# Side-chain requirements for a minibinder against an actinomycete glutaredoxin family protein

The target, a glutaredoxin family protein from Actinomycetes, has the sequence: MTEVRFYTRAHCHLCEEARRLLSAECARAGLEFAEIDVDSDPELRARYGEYVPVVVVDDTQVGYWRIEPARLRAALGSAPGHDTAPRWWRRRRTPGG

The starting design, a 63-residue minibinder, has the sequence: PSFEEQFQAYVARLEAGEDLEAIAEAMRELILANRRGGASLAEADKYGYLWVKLYEKYVVPNQ

Structure prediction before any mutation:
């Protein structure tokens, strides 16, 4: 089962735009997504707070701030199955690099 | 130079068509450094949003 997580926060203009894209693409793919408020958990705030909005599909970060539509569609179309920790988690760098 | 001066210098380089992906990445890093330097949440949201719009305007059409 494909898991889509959207890390966001209240009063975030950029998050609203990313959510619109994510909602449209998930609906097209027949998927739903979990919306996670980073301010609900100090560890999430520390980890994602500078980077919201962040989209993760099956432990693979698709992007932050700007979610590229083609990359999102590709991630939603993949059959994730038995993925362990995603590559970006193991190679941990800034999300832009 | 101040954050705003550095940001506007990058904008000018985007407008000139310089090395678009590299400039966009440098601008993103500048914004992140500004956040770590104490920018308010409102300031952070403003420049993140602006970065996305600049990327879409200058970088995407040239890919």
């Amino acid at each position: 089962m494909t898991e889509v997580r959207f890390y966001t926060r209240a009063h975030c203009h950029l998050c609203e735009e990313a959510r619109r894209l994510l909602s449209a693409e998930c609906a097209r793919a027949g998927l739903e997504f979990a919306e996670i408020d980073v301010d609900s958990d100090p560890e999430l705030r520390a980890r994602y707070g500078e980077y919201v909005p962040v989209v993760v599909v099956d432990d693979t970060q698709v992007g932050y701030w700007r979610i590229e539509p083609a990359r999102l569609r590709a991630a939603l179309g993949s059959a994730p199955g038995h993925d362990t920790a995603p590559r970006w988690w193991r190679r941990r760098r800034t999300p832009g690099g | 130079p101040s954050f705003e001066e550095q940001f506007q210098a990058y904008v000018a380089r985007l407008e000139a068509g310089e090395d678009l992906e590299a400039i966009a990445e440098a601008m993103r890093e500048l914004i992140l450094a500004n956040r770590r330097g104490g920018a308010s949440l409102a300031e952070a949201d403003k420049y993140g949003y602006l970065w996305v719009k600049l990327y879409e305007k200058y970088v995407v059409p040239n890919q």

Every structure and binding effect described here comes from computation, not measurement.

The site combines a hydrophobic patch (target L14, Y51, Y64 and W65) with polar and charged residues (target H13, E17, E50 and R66). Binder helix 2 initially meets target E50, Y51 and Y64, helix 3 meets target R9, C12, H13, L14, E17 and R66, and both rest on target W65. Each variant is compared with the reference, meaning the best design so far, and changes always refer to binder residues.

## The edges of the site and the target's tail

In the starting design, binder D45 lies against target C12 and H13 and hydrogen-bonds to the H13 backbone, while binder Y55 rests on target R66. With D45E+Y55L, computed binding goes down. No reliable binding mode emerges, so the loss cannot be traced to either the longer acid or the missing ring.

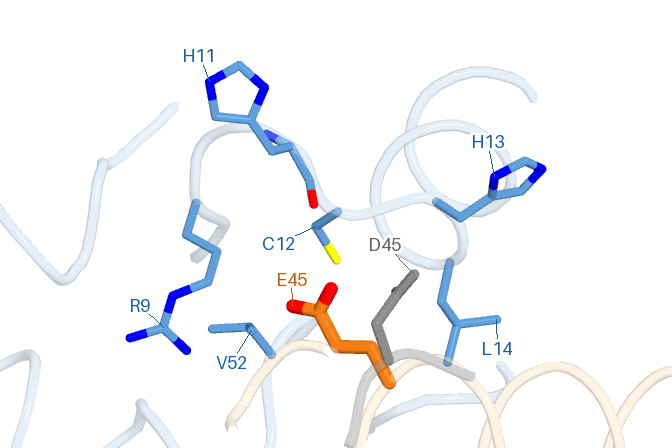
D45E near target C12 and H13, with the variant laid onto the earlier pose; in close-ups the old side chain is gray, the new one orange and target residues blue. Only one of the repeated predictions is pictured each time, with dashes for its possible hydrogen bonds; some don't hold up in repeat predictions, and the text doesn't count them.

E25D shortens a helix 2 side chain that has no stable contact with the target. Predicted affinity is much higher, and this variant becomes the reference. Binder D25 only grazes W89 and R91 in the target's C-terminal tail, but the binder shifts, bringing its W51 and Y55 against target W88 and its E56 against target R66. The gain probably owes more to this repositioning than to the aspartate's own contacts.

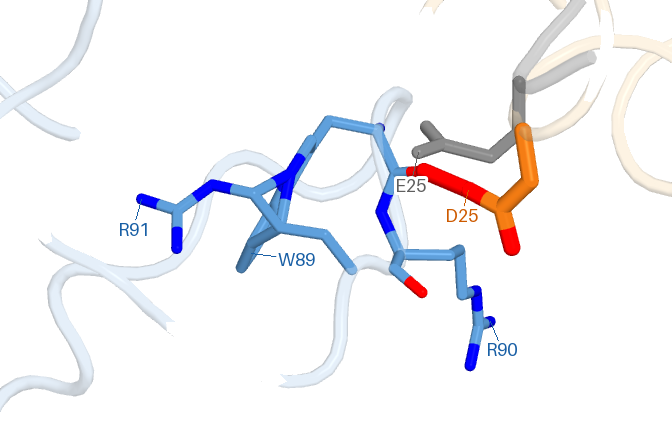
E25D beside target W89, R90 and R91, with the old binder laid onto the new pose.

E21L+D25Q removes two acids that lightly brush the tail, binder E21 at target R87 and binder D25 at target W89 and R91. The pair is expected to hurt badly. Neither new residue holds a contact, and binder L41, W51 and V52 lose their packing on target R9, W88 and W65, respectively. Weaker attraction to the arginine-rich tail may contribute.

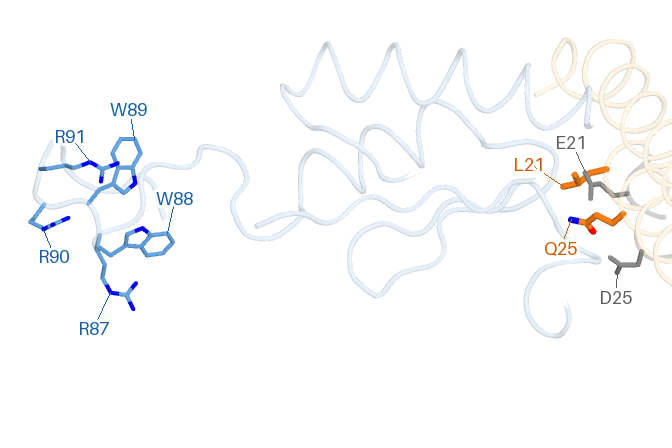
E21L+D25Q alongside target residues R87 to R91.

## Around target Y64 and W65

Binder W51 lies against target W65 and W88, whereas the terminal binder Q63 has no steady partner. Under W51A+Q63E, computed binding goes down sharply. Neither replacement engages the target, although binder L32 now reaches target E50 and binder Y55 reaches target W89. Loss of the broad indole surface is the likelier cause, but it is not tested alone.

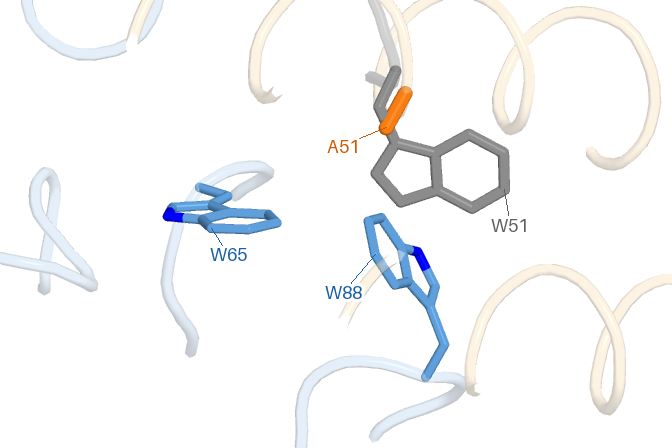
W51A with target W65 and W88.

L32E places a charge where binder leucine contacts target Y51 and W65. Predicted affinity is much lower. The glutamate keeps contact with W65 and hydrogen-bonds to target Y64, but no longer packs against Y51, which also loses its hydrogen bond to binder R36. The new bond probably cannot repay the cost of taking a carboxylate out of water among aromatic rings.

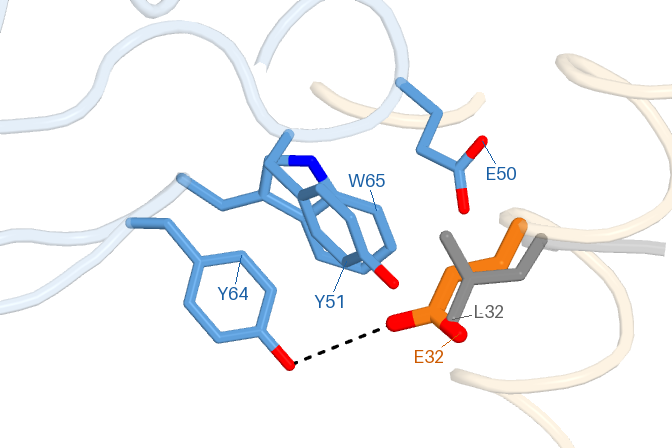
L32E among target E50, Y51, Y64 and W65.

D25Q+R28Y alters binder D25, with its light touch on the tail, and binder R28, which lies along target Y64, W65 and W89. Computed binding goes far down, and the complex cannot be modelled with confidence. A rigid ring may fit poorly in place of the flexible arginine, but D25Q also appears in an earlier losing variant and could be responsible.

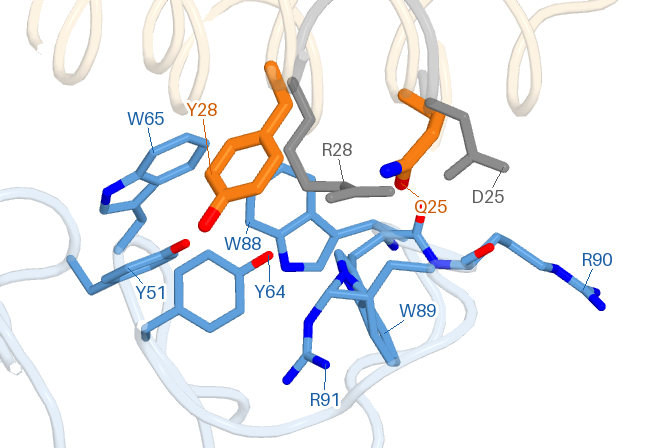
D25Q+R28Y near target Y64, W65, W89 and R91, with the variant laid onto the earlier pose.

## Helix 3 against target H13, E17 and R66

Binder K53 forms a salt bridge with target E17, and binder E56 forms one with target R66. Replacing both, in K53L+E56N, is expected to hurt greatly. The variant has no dependable pose, plausibly because neutral side chains cannot maintain the charge pairing that aligns helix 3.

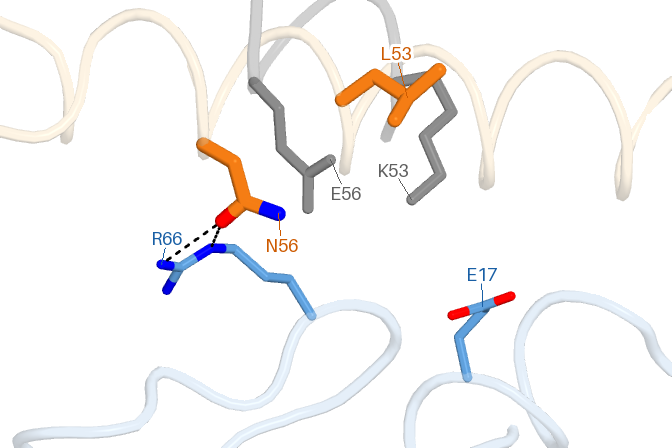
K53L+E56N with target E17 and R66.

In A24E+Y49L, the outgoing alanine just reaches target W88, and the tyrosine covers target H13 and L14 while hydrogen-bonding to target E17. Predicted affinity is far lower, and the binder's placement becomes uncertain. Leucine lacks both the ring and the hydroxyl, which could explain the loss, though the added glutamate may contribute.

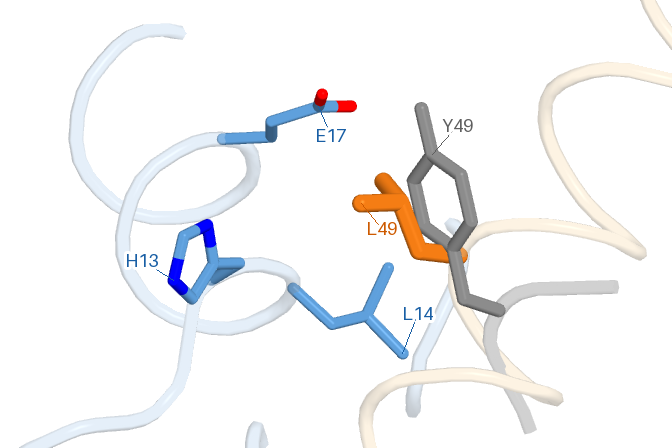
Y49L beside target H13, L14 and E17.

D45F+K53Y puts aromatic rings in place of binder D45, which contacts target C12 and hydrogen-bonds to target H13, and binder K53, the partner of target E17. Computed binding goes down steeply. No trustworthy pose is available, but the loss of polar pairing at both positions is a reasonable explanation.

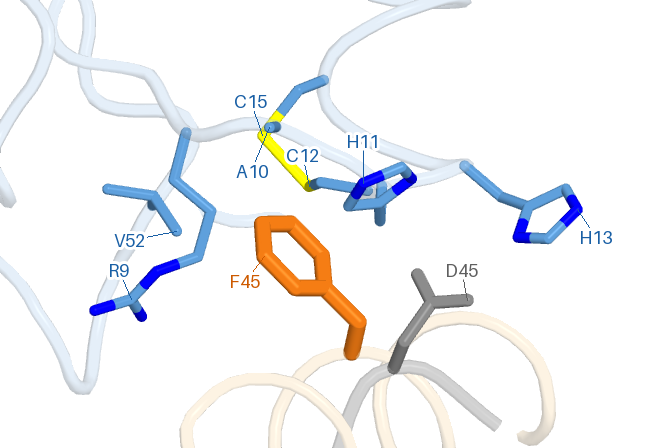
D45F near target C12 and H13, with the variant laid onto the earlier pose.

## Around target E50 and Y51

Binder R35 hydrogen-bonds to the backbone of target E50 and lies against both E50 and target W65. R35F alone makes predicted affinity much lower. The model settles on no clear arrangement, perhaps because phenylalanine offers neither a hydrogen-bond donor nor a positive charge to this acidic spot.

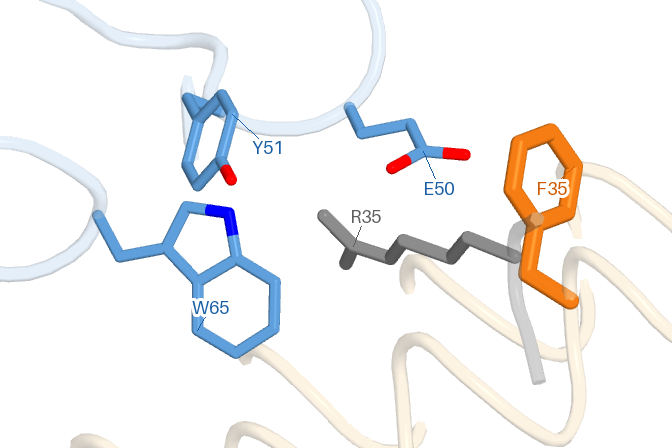
R35F with target E50, Y51 and W65.

L32F enlarges the binder leucine that sits against target Y51 and W65. This change is expected to hurt severely. Its contacts cannot be assigned reliably, but the result suggests that the position depends on shape as well as hydrophobicity.

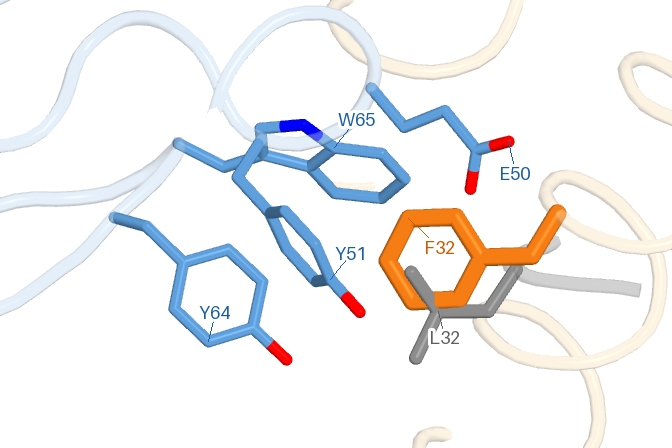
L32F among target E50, Y51, Y64 and W65.

D45N+G48L neutralizes the binder aspartate at target C12 and H13 and adds a side chain where binder G48 skims target L14. Computed binding goes down by a wide margin, leaving no well-defined pose. Weakened hydrogen bonding to H13 and a poor fit of the branched leucine are both possible causes.

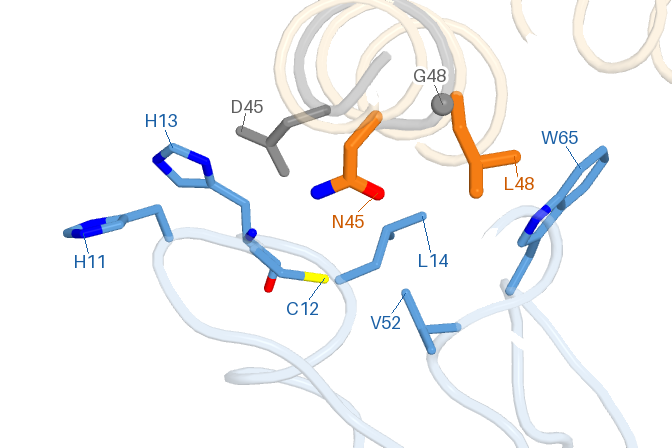
D45N+G48L near target C12, H13, L14 and W65, with the variant laid onto the earlier pose.

R36Y+G48K changes the same glycine together with binder R36, which forms a salt bridge with target E50 and a hydrogen bond with target Y51. Predicted affinity is higher, and both changes join E25D in the reference. In a shifted pose, binder Y36 rests on E50, while binder K48 pairs with the E50 charge, hydrogen-bonds to its backbone and lies against target W65. Binder R35 trades its backbone hydrogen bond and W65 contact for a salt bridge with E50, and binder D45 leaves target C12. Lysine seems to suit this spot by offering both a hydrocarbon stem and a charged tip, although neither change is isolated.

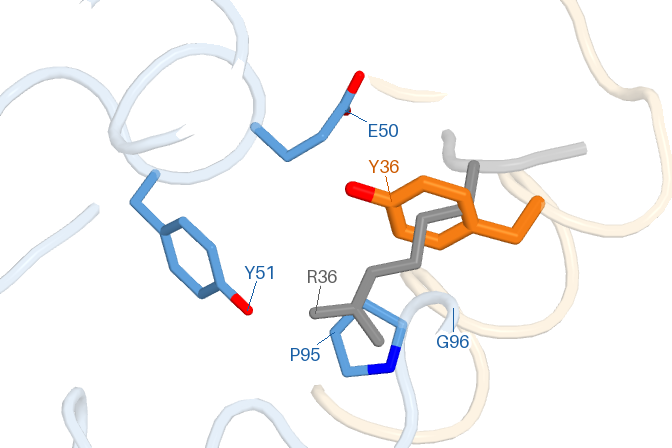
R36Y with target E50, Y51, P95 and G96.

L32W+Y36W introduces tryptophans where binder L32 meets target Y51 and W65 and binder Y36 meets target E50. Computed binding goes down markedly. Binder W32 retains only Y51, and binder W36 has no lasting contact. As the pose moves, binder R28 loses its hydrogen bond to target Y64, and binder E56 approaches the like charge of target E17. The rings may be too bulky for helix 2 to sit as before.

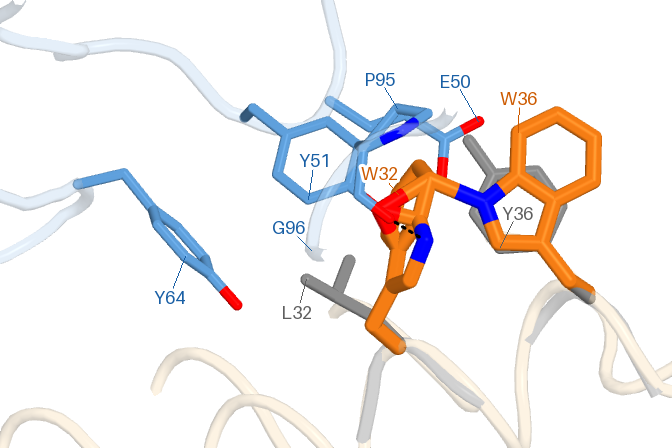
L32W+Y36W near target E50, Y51 and Y64, with the old binder laid onto the new pose.

L32F+R35Y replaces that same leucine along with binder R35, now salt-bridged to target E50. The result is a far lower predicted affinity. Binder F32 touches target E50, Y51 and W65, binder Y35 touches target G49 and E50, and a shift lets binder Y36 and D45 hydrogen-bond to target E50 and H13, respectively. However, the salt bridges from binder positions 35 and 48 disappear, and binder W51 parts from W65. These losses apparently outweigh the new contacts.

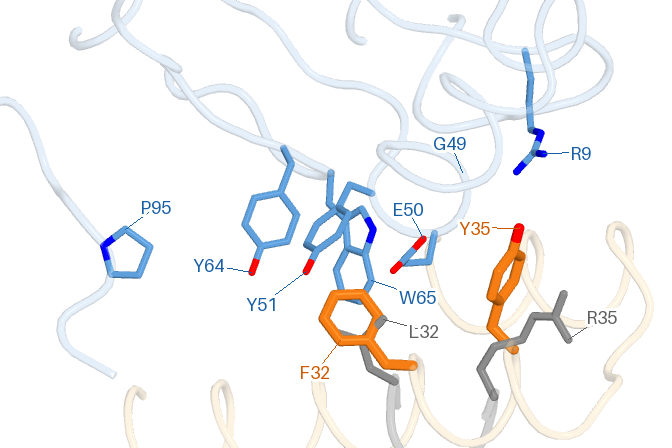
L32F+R35Y among target G49, E50, Y51 and W65.

## Helix 2 beside target Y64

Neither binder I23 nor binder D25 contacts the target steadily in the current reference. I23T+D25E, which restores the original glutamate, is expected to help, and the variant becomes the reference. Binder T23 stays out of contact, binder E25 grazes target Y64, and binder R28 gains a hydrogen bond to the Y64 backbone. That bond may explain the gain, though neither change can be credited alone. The earlier advantage of aspartate may have depended on the earlier pose.

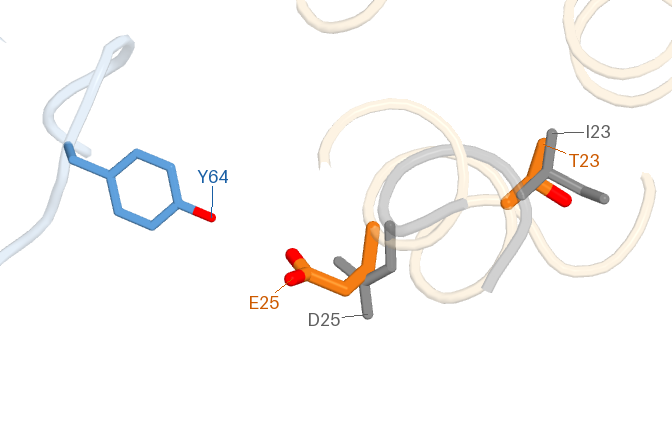
I23T+D25E with target Y64.

R28I+R35K changes binder R28, which hydrogen-bonds to target Y64 and lies against it and target W65, and binder R35, paired with target E50. Computed binding goes down substantially. Binder K35 preserves the salt bridge, whereas binder I28 contacts target W65 and W88 but leaves Y64. Binder E25 gains contact with W88 and a salt bridge with target R91. Losing the bonds to Y64 is the likeliest cause, and the added tail contacts do not make up for the change.

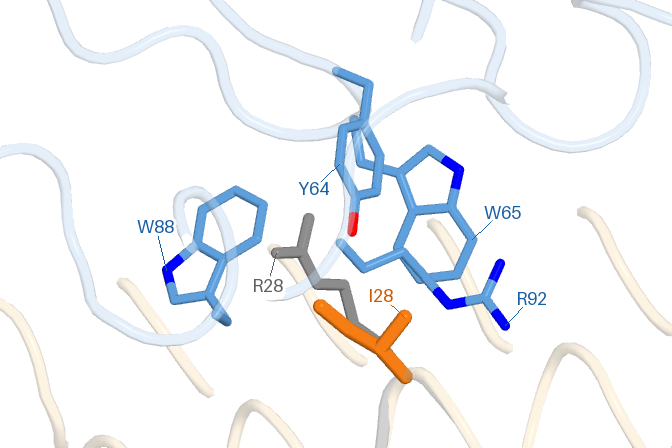
R28I near target Y64, W65 and W88, with the old binder laid onto the new pose.

## The interface as a whole

The best design is the start plus I23T+R36Y+G48K, with a confidently modelled interface and a much higher predicted affinity than the starting design. Its sequence is: PSFEEQFQAYVARLEAGEDLEATAEAMRELILANRYGGASLAEADKYKYLWVKLYEKYVVPNQ

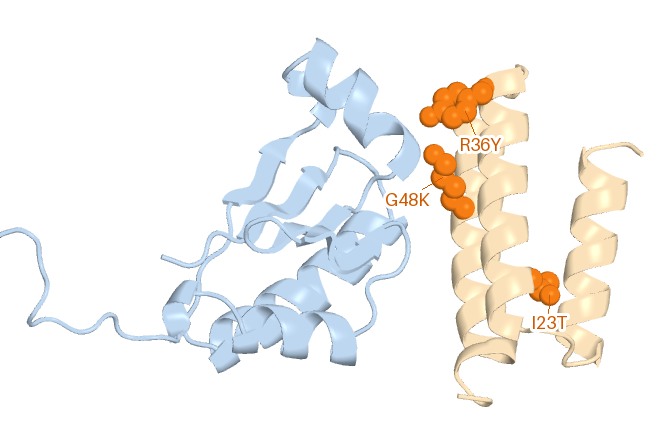
The final complex, with the target pale blue, the binder pale orange and the side chains changed by I23T+R36Y+G48K as orange spheres.

The predictions favor a binder that surrounds target W65 with nonpolar surface, supplied by binder I31, L32, W51 and V52 and the stems of R28 and K48. Leucine is preferred at position 32, and arginine at position 28 adds hydrogen bonds to target Y64. Target E50 is best served by positive side chains at binder positions 35 and 48, with Y36 packed alongside. On helix 3, the favored design keeps aromatic Y49 against target H13 and L14, aromatic Y55 against target R66, and positive K53 opposite target E17.

The clearest things to avoid, each tested alone, are glutamate or phenylalanine at binder position 32 and phenylalanine at position 35. Paired changes also argue, less directly, against trimming the helix 3 aromatics, removing the charges at 28 and 53, or placing tryptophans at 32 and 36. Contacts with the target's tail vary with the pose and are absent from the final interface, so the predictions favor preserving the packing around target W65 and the polar pairing with target E50, Y64 and E17.